Mutating a minibinder against a TerB family protein

The target was the TerB family tellurite resistance protein from Sodaliphilus pleomorphus.

Target sequence: MIDSNLFNSHEKAVVVSLLIEMANVDDNVAFEELVTTNNIFARLGIDRDTFETGRALDTKYAIEAVKAMTDEQKIVLGKLLVEVIDADDKVTHAELALLNHICRQSGIDVILNKKEEKSPTEKSEKTRK

Starting binder: DEESELEKELEKKLSKLFKDQSPFDYDKLRKLFEEFKAENPGKSGKALKIFMVGLFSILAEYRSAQ

Here is the predicted structure of the unmutated complex.
Amino acid sequence: MIDSNLFNSHEKAVVVSLLIEMANVDDNVAFEELVTTNNIFARLGIDRDTFETGRALDTKYAIEAVKAMTDEQKIVLGKLLVEVIDADDKVTHAELALLNHICRQSGIDVILNKKEEKSPTEKSEKTRK
Amino acid sequence: DEESELEKELEKKLSKLFKDQSPFDYDKLRKLFEEFKAENPGKSGKALKIFMVGLFSILAEYRSAQ
């Protein structure tokens, strides 16, 4: 469950920047990624001004901003990134590489590794997807 | 400039889809998205960001009305 107040306005712009970068990683965005990304923005309560701010943010600066987020925020952000790349049930090497880069550089990876049974990629790879 | 012109054309097409009032028809939206990509070869990443901006504005209005 995502609370639209989990992220402040600046943090929402950071989330926008990273989700757009993830969706565009191979210069070929699937329709499902477009829809999923828009649905995420609605769930977070992102307004037009925050969206435009995030769209303009440099990815490097956005990753640095994630370092300062709480553990709860980092967990949610990691799940949102996975949701985008998993939108059309086809995950590319470029998407996985970018996901790993973001998670390592921002500290999301550290938080996820602390949870013994919580990995978005851990055991559902072989299910009906 | 070229981006501004694409954005205005896209807004016009999206406004047409939204004007029909029924729940936003994702099949028609998908068709518009794929046509837009085909009409703008070599600009898919840029065209996509423009599409996301236009779509965000229209869906935000729809979500506010609910």
């Amino acid at each position: 469950m995502i609370d639209s107040n989990l992220f402040n306005s600046h943090e929402k712009a950071v989330v926008v920047s990273l989700l757009i970068e993830m969706a565009n990683v191979d210069d070929n965005v699937a329709f499902e990624e477009l829809v999923t990304t828009n649905n995420i923005f609605a769930r977070l309560g992102i307004d037009r001004d925050t969206f435009e701010t995030g769209r303009a943010l440099d990815t490097k600066y956005a990753i640095e901003a994630v370092k300062a987020m709480t553990d709860e925020q980092k967990i949610v952000l990691g799940k949102l990134l996975v949701e985008v790349i998993d939108a059309d049930d086809k995950v590319t090497h470029a998407e996985l590489a970018l996901l790993n880069h973001i998670c390592r550089q921002s500290g999301i990876d550290v938080i996820l590794n602390k949870k013994e049974e919580k990995s978005p990629t851990e055991k559902s790879e072989k299910t009906r997807k | 400039d070229e981006e501004s012109e694409l954005e205005k054309e896209l807004e016009k097409k999206l406004s047409k889809l939204f004007k029909d009032q029924s729940p936003f028809d994702y099949d028609k939206l998908r068709k518009l998205f794929e046509e837009f990509k085909a009409e703008n070869p070599g600009k898919s990443g840029k065209a996509l960001k423009i599409f996301m901006v236009g779509l965000f504005s229209i869906l935000a209005e729809y979500r506010s009305a609910q």

All structures and binding effects here are model predictions, so experiments might show something different.

Round 1 changed binder leucine 29 to lysine, arginine 30 to proline, leucine 48 to lysine and phenylalanine 51 to methionine, which produced looser predicted binding than the starting design, the first incumbent. The original residues had covered target Val29, Phe31 and Leu34, and Arg30 had paired with target Glu32. The variant could not be placed reliably, but charges on a greasy patch and a proline inside helix 2 were plausible liabilities.

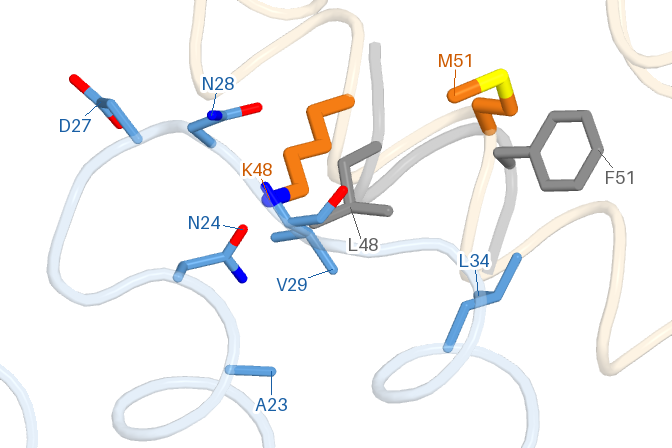
Leucine 48 to lysine and phenylalanine 51 to methionine, laid onto the earlier pose near target Val29 and Leu34, with old side chains gray, new ones orange and target residues blue. Each close-up shows one of several predicted models, with close polar atoms joined by dashes; the description keeps to bonds found in a majority of the models.

Under round 2's mutations, lysine 49 to arginine and phenylalanine 56 to leucine, predicted affinity went up, and both were kept. In helix 3, Lys49 had only grazed the target, whereas Arg49 formed a salt bridge with target Glu52, despite lying against the like-charged Arg55. The smaller Leu56 kept target Arg48 and Phe51 but gave up Phe41, Ile46 and Asp47. The new ion pair may have helped, though neither mutation was tested alone.

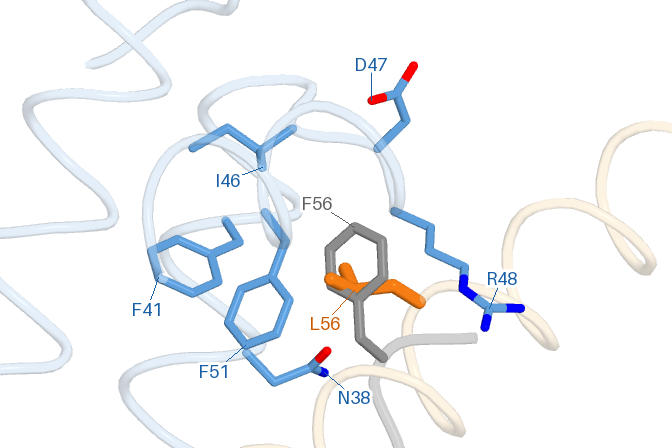
Phenylalanine 56 to leucine, with target Phe41, Ile46, Asp47, Arg48 and Phe51.

Round 3 changed lysine 12 to arginine, tyrosine 26 to glutamate, leucine 48 to glutamate and valine 53 to tyrosine. This variant was expected to bind more tightly and became the incumbent. The pose shifted, and Tyr53 left valine's place against target Arg48 and Phe51 to reach Ile20 and Arg55 and hydrogen bond to Asn24. Both glutamates touched less than their predecessors, and position 12 stayed off the target, making the tyrosine's ring and hydroxyl the likeliest contributors.

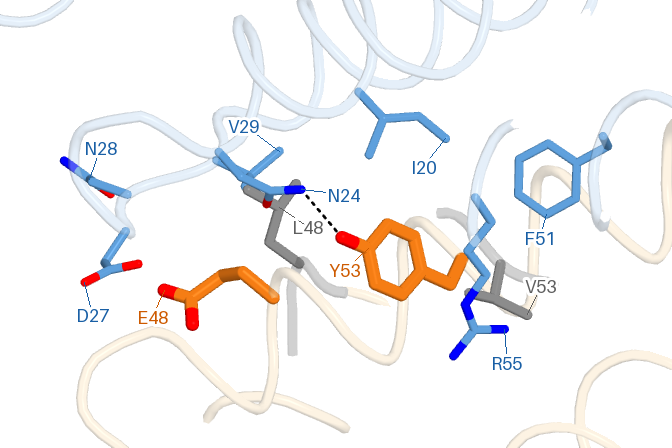
Valine 53 to tyrosine and leucine 48 to glutamate, with the old binder laid onto the new pose near target Ile20, Asn24, Val29 and Arg55.

For round 4, phenylalanine 51 to leucine and leucine 59 to lysine, the predicted binding outlook was negative. Leu51 still touched target Leu34, and Lys59 swapped packing against target Asn38 for a hydrogen bond. However, the pose moved and binder Tyr53 lost its hold on target Ile20, Asn24 and Arg55, which probably outweighed the contacts gained around Asp27 and Val29.

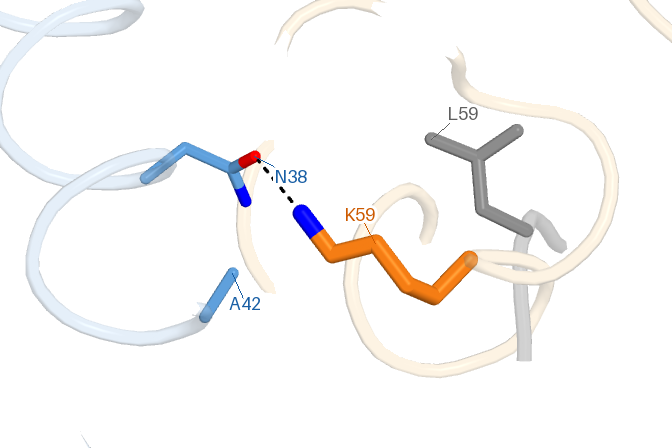
Leucine 59 to lysine near target Asn38 and Ala42, with the old binder laid onto the new pose.

In round 5, arginine 49 to isoleucine and methionine 52 to leucine produced looser predicted binding. Ile49 lay against target Asn24 as arginine by then did, but could offer that polar neighborhood no charge or hydrogen bond. Leu52 kept target Leu34 and traded Ile20 for Thr37. Binder Tyr53 again lost its bond to Asn24, a possible part of the cost.

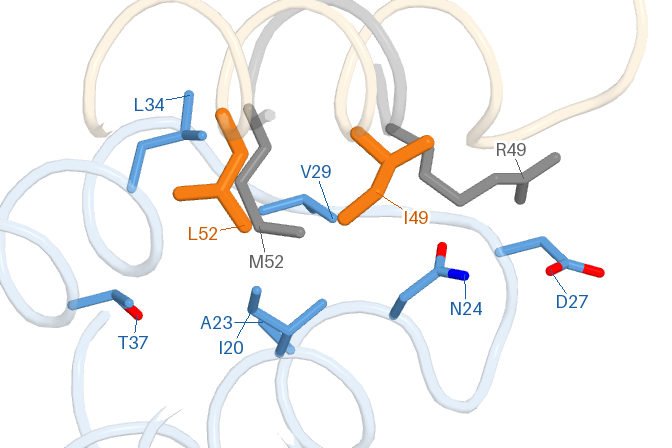
Methionine 52 to leucine and arginine 49 to isoleucine, with target Ile20, Asn24, Asp27, Leu34 and Thr37.

Under leucine 55 to phenylalanine and leucine 59 to alanine in round 6, modelled affinity rose, and both were carried forward. Leu55 had no longer been making stable contact, but the larger ring reached target Leu34 and Asn38, while Ala59 largely withdrew from Asn38. Bulk seemed better placed at 55 than one helical turn along at 59.

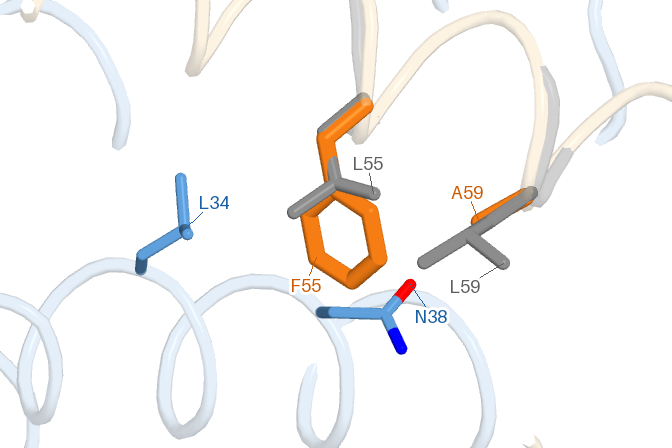
Leucine 55 to phenylalanine and leucine 59 to alanine, beside target Leu34 and Asn38.

With glutamate 26 to asparagine and glutamate 48 to valine, the round 7 variant was expected to bind more weakly than the incumbent. Position 26 still touched target Phe31 and Val35, and position 48 still touched Val29, so the contacts did not explain the drop.

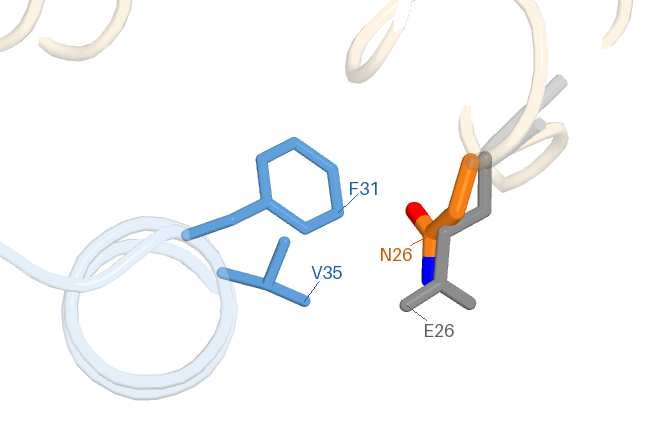
Glutamate 26 to asparagine, beside target Phe31 and Val35.

For round 8, glycine 45 to serine and methionine 52 to leucine, the predicted outlook was about neutral, and the incumbent stayed. Loop residue Ser45 settled against target Asp27, which glycine had only brushed. Leu52 kept target Leu34 and exchanged Ile20 and Ala23 for Val29. Its tolerance here hinted that losing Arg49 had been the problem in round 5, although the backgrounds differed.

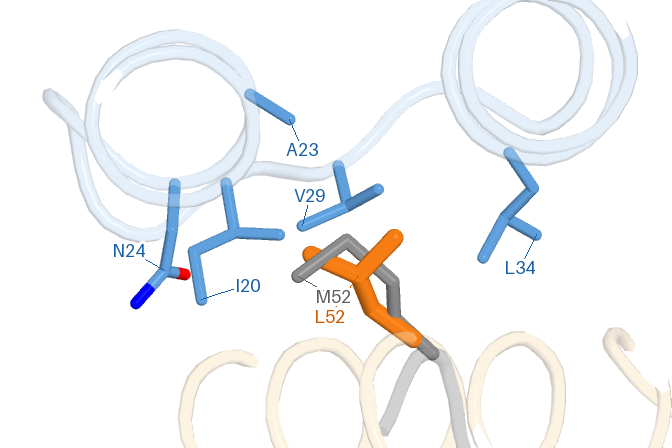
Methionine 52 to leucine, among target Ile20, Ala23, Val29 and Leu34.

In round 9, phenylalanine 33 to tryptophan and leucine 56 to proline gave looser computed binding. Trp33 spread from target Phe31 onto Val29, Ala30 and Leu34, while Pro56 kept Phe41 and Phe51 but lost Thr37 and Asn38. Proline lacks the backbone NH a helix needs, and strain in helix 3 could explain why binder Arg49 and Arg63 also lost contacts.

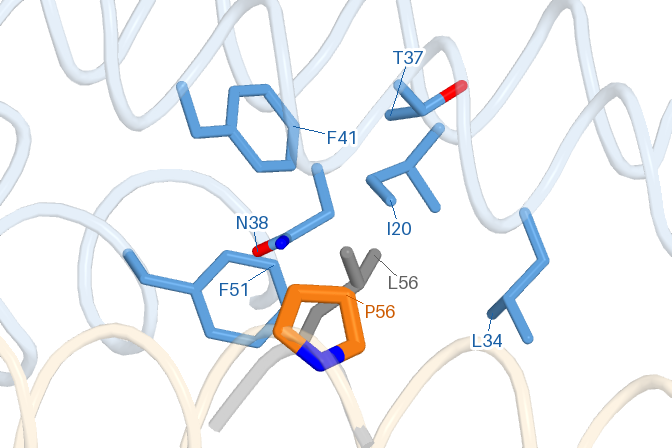
Leucine 56 to proline, with target Thr37, Asn38, Phe41 and Phe51.

Under round 10's arginine 63 to isoleucine and serine 64 to histidine, predicted affinity went down. Near the end of helix 3, Arg63 had lain across target Phe41 and Ala42 and hydrogen bonded to Asn38 and the Ile46 backbone. Short, nonpolar isoleucine merely grazed Asn38, and the closer approach of His64 to target Asp47 apparently could not compensate.

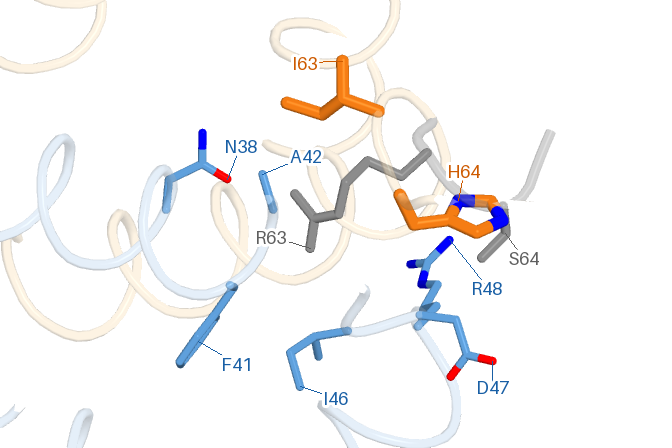
Arginine 63 to isoleucine and serine 64 to histidine, with target Asn38, Phe41, Ala42, Ile46 and Asp47.

Round 11 changed aspartate 1 to serine and serine 44 to histidine. The variant was expected to bind more tightly and took over as incumbent. Neither new residue held any lasting contact, and Ser44 had only skimmed target Asp27, so the interface offered no explanation.

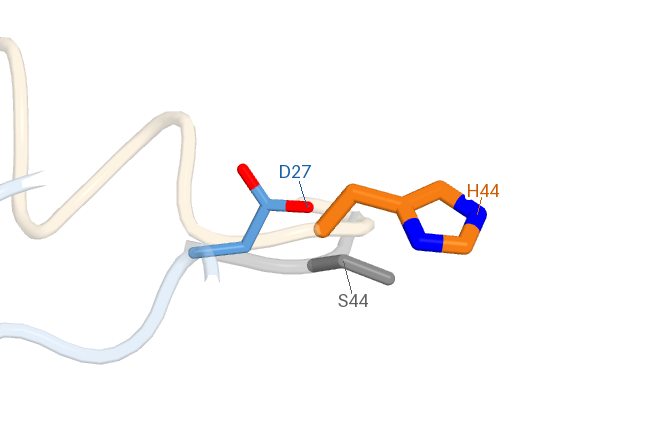
Serine 44 to histidine, with target Asp27.

For leucine 29 to valine and alanine 60 to glutamate in round 12, the modelled binding outlook was negative. Binder Val29 still met target Phe31. Glu60 kept alanine's contacts with target Asp47 and Arg48 and added a hydrogen bond to the Arg48 backbone, but brought a negative charge beside Asp47. Binder Ser57 lost its bond to Arg48, and binder Glu26 and Met52 each lost packing, suggesting a poorer overall fit.

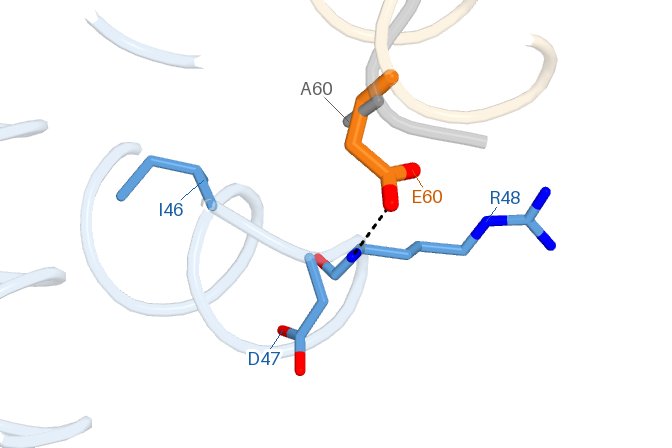
Alanine 60 to glutamate, beside target Ile46, Asp47 and Arg48.

In round 13, glycine 45 to serine and glycine 54 to alanine produced roughly equivalent predicted binding and were not kept. Ser45 again leaned on target Asp27, position 54 stayed clear of the target, and binder Ser57 lost its bond to target Arg48. The extra loop contact seemed to be worth little.

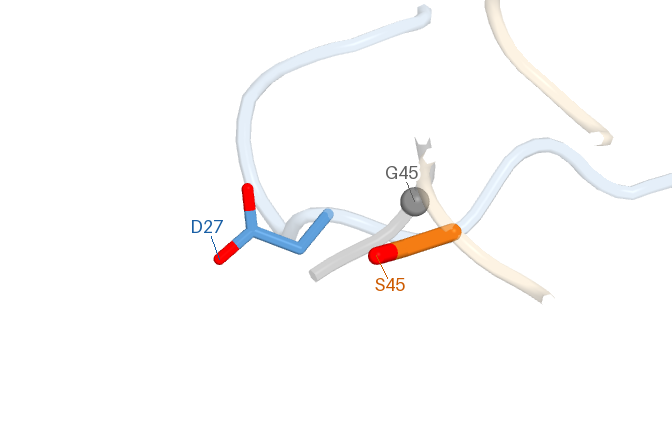
Glycine 45 to serine, next to target Asp27.

Under glutamate 11 to lysine and phenylalanine 24 to isoleucine in round 14, computed affinity held about steady, leaving the incumbent in place. Both old residues had been peripheral, brushing target Arg48 and Asn38 respectively. Ile24 made no stable contact, and Lys11 came near the like-charged target Arg55, perhaps offset by binder Glu7 pairing with that arginine.

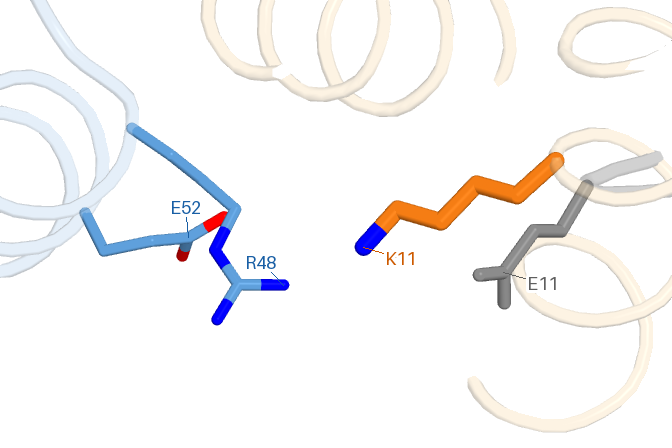
Glutamate 11 to lysine, with target Arg48 and Glu52.

Round 15 changed glutamate 26 to lysine, glycine 45 to arginine, tyrosine 53 to tryptophan and phenylalanine 55 to tyrosine, and the variant was expected to bind more weakly. Lys26 left target Val35 but paired with Glu32, Arg45 touched Asp27, and Tyr55 added a hydrogen bond to Asn38. Trp53, however, kept only target Arg55, losing Ile20, Phe51 and the Asn24 bond. That bulkier ring, with no hydroxyl, was the leading suspect.

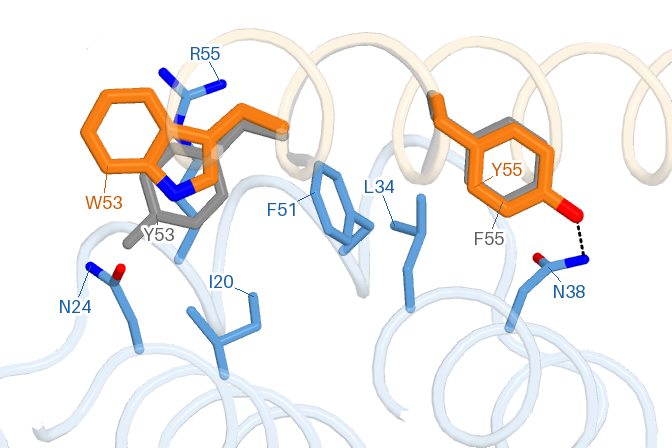
Tyrosine 53 to tryptophan and phenylalanine 55 to tyrosine, with target Ile20, Asn24, Leu34, Asn38, Phe51 and Arg55.

For round 16, glutamate 26 to leucine, glutamate 48 to aspartate, arginine 49 to lysine and alanine 59 to leucine, the predicted outlook was negative. Leu26 lost target Phe31, and Lys49 lacked the salt bridge arginine had by then formed with target Asp27. Those losses may have outweighed Leu59 packing against target Asn38 and Asp48 adding contact with Asn28 and a hydrogen bond to the Val29 backbone.

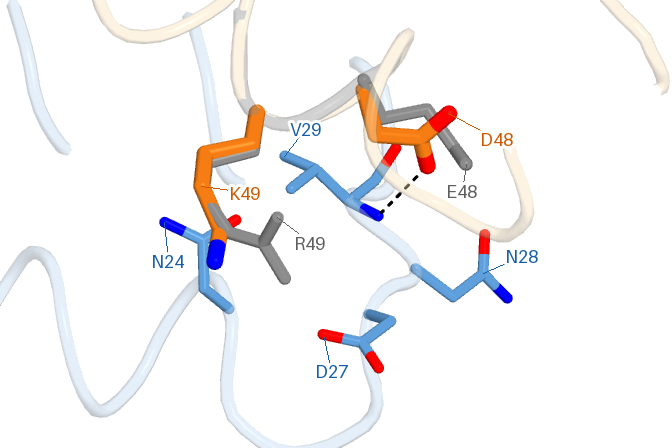
Glutamate 48 to aspartate and arginine 49 to lysine, with target Asn24, Asp27, Asn28 and Val29.

In round 17, glutamate 48 to aspartate and phenylalanine 51 to leucine produced much looser predicted binding. Asp48 made the same added contacts as before, but Leu51 no longer reached target Leu34, and binder Glu26 came away from target Phe31 and Val35. The missing ring may have braced this side of the interface, though the aspartate could not be cleared of blame.

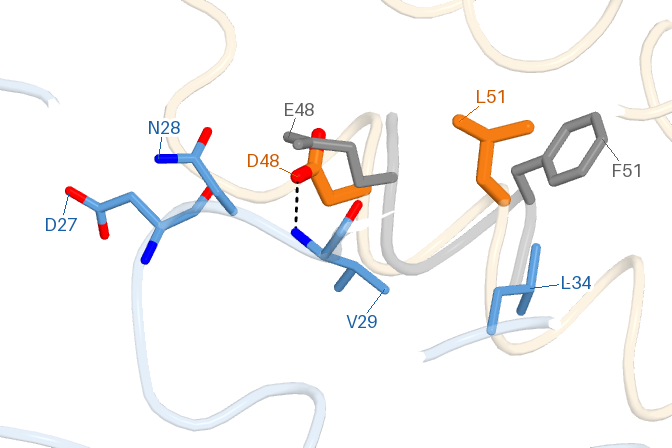
Glutamate 48 to aspartate and phenylalanine 51 to leucine, with target Asn28, Val29 and Leu34.

The best design overall was therefore the round 11 variant, which combined the mutations from rounds 2, 3, 6 and 11. It had a confidently modelled interface and was predicted to bind far better than the start.

Final binder: SEESELEKELERKLSKLFKDQSPFDEDKLRKLFEEFKAENPGKHGKAERIFMYGFLSIAAEYRSAQ

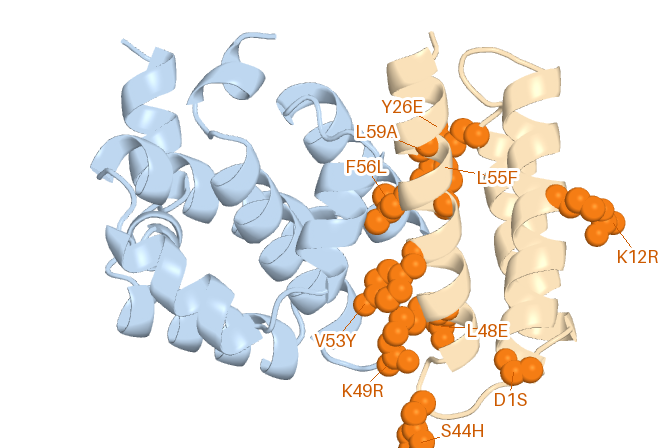
The final complex, with the target pale blue, the binder pale orange and side chains that differ from the start as orange spheres.

The predictions favored a hydrophobic face on helix 3, with binder Phe51, Met52 and Phe55 around target Leu34 and binder Leu56 against target Phe41 and Phe51. Leucine appeared tolerable at 52, whereas every variant lacking phenylalanine at 51 fared worse. From helix 2, binder Glu26, Leu29, Arg30 and Phe33 enclosed target Phe31, with Arg30 also pairing with Glu32.

Around that core, the predictions favored side chains that both packed and made polar bonds: tyrosine at 53 for target Ile20 and Asn24, arginine at 49 for Asp27, and arginine at 63 for Asn38, Phe41 and the Ile46 backbone. Binder Ser57 and Glu61 engaged target Arg48, and the preferred design had glutamate at 48 and small alanines at 59 and 60. Since mutations always came in groups, these preferences remained inferences. The predictions argued against prolines in the binding helices, shorter side chains at 48, 49, 51 or 63, and new hydrogen bonds gained at the expense of established packing.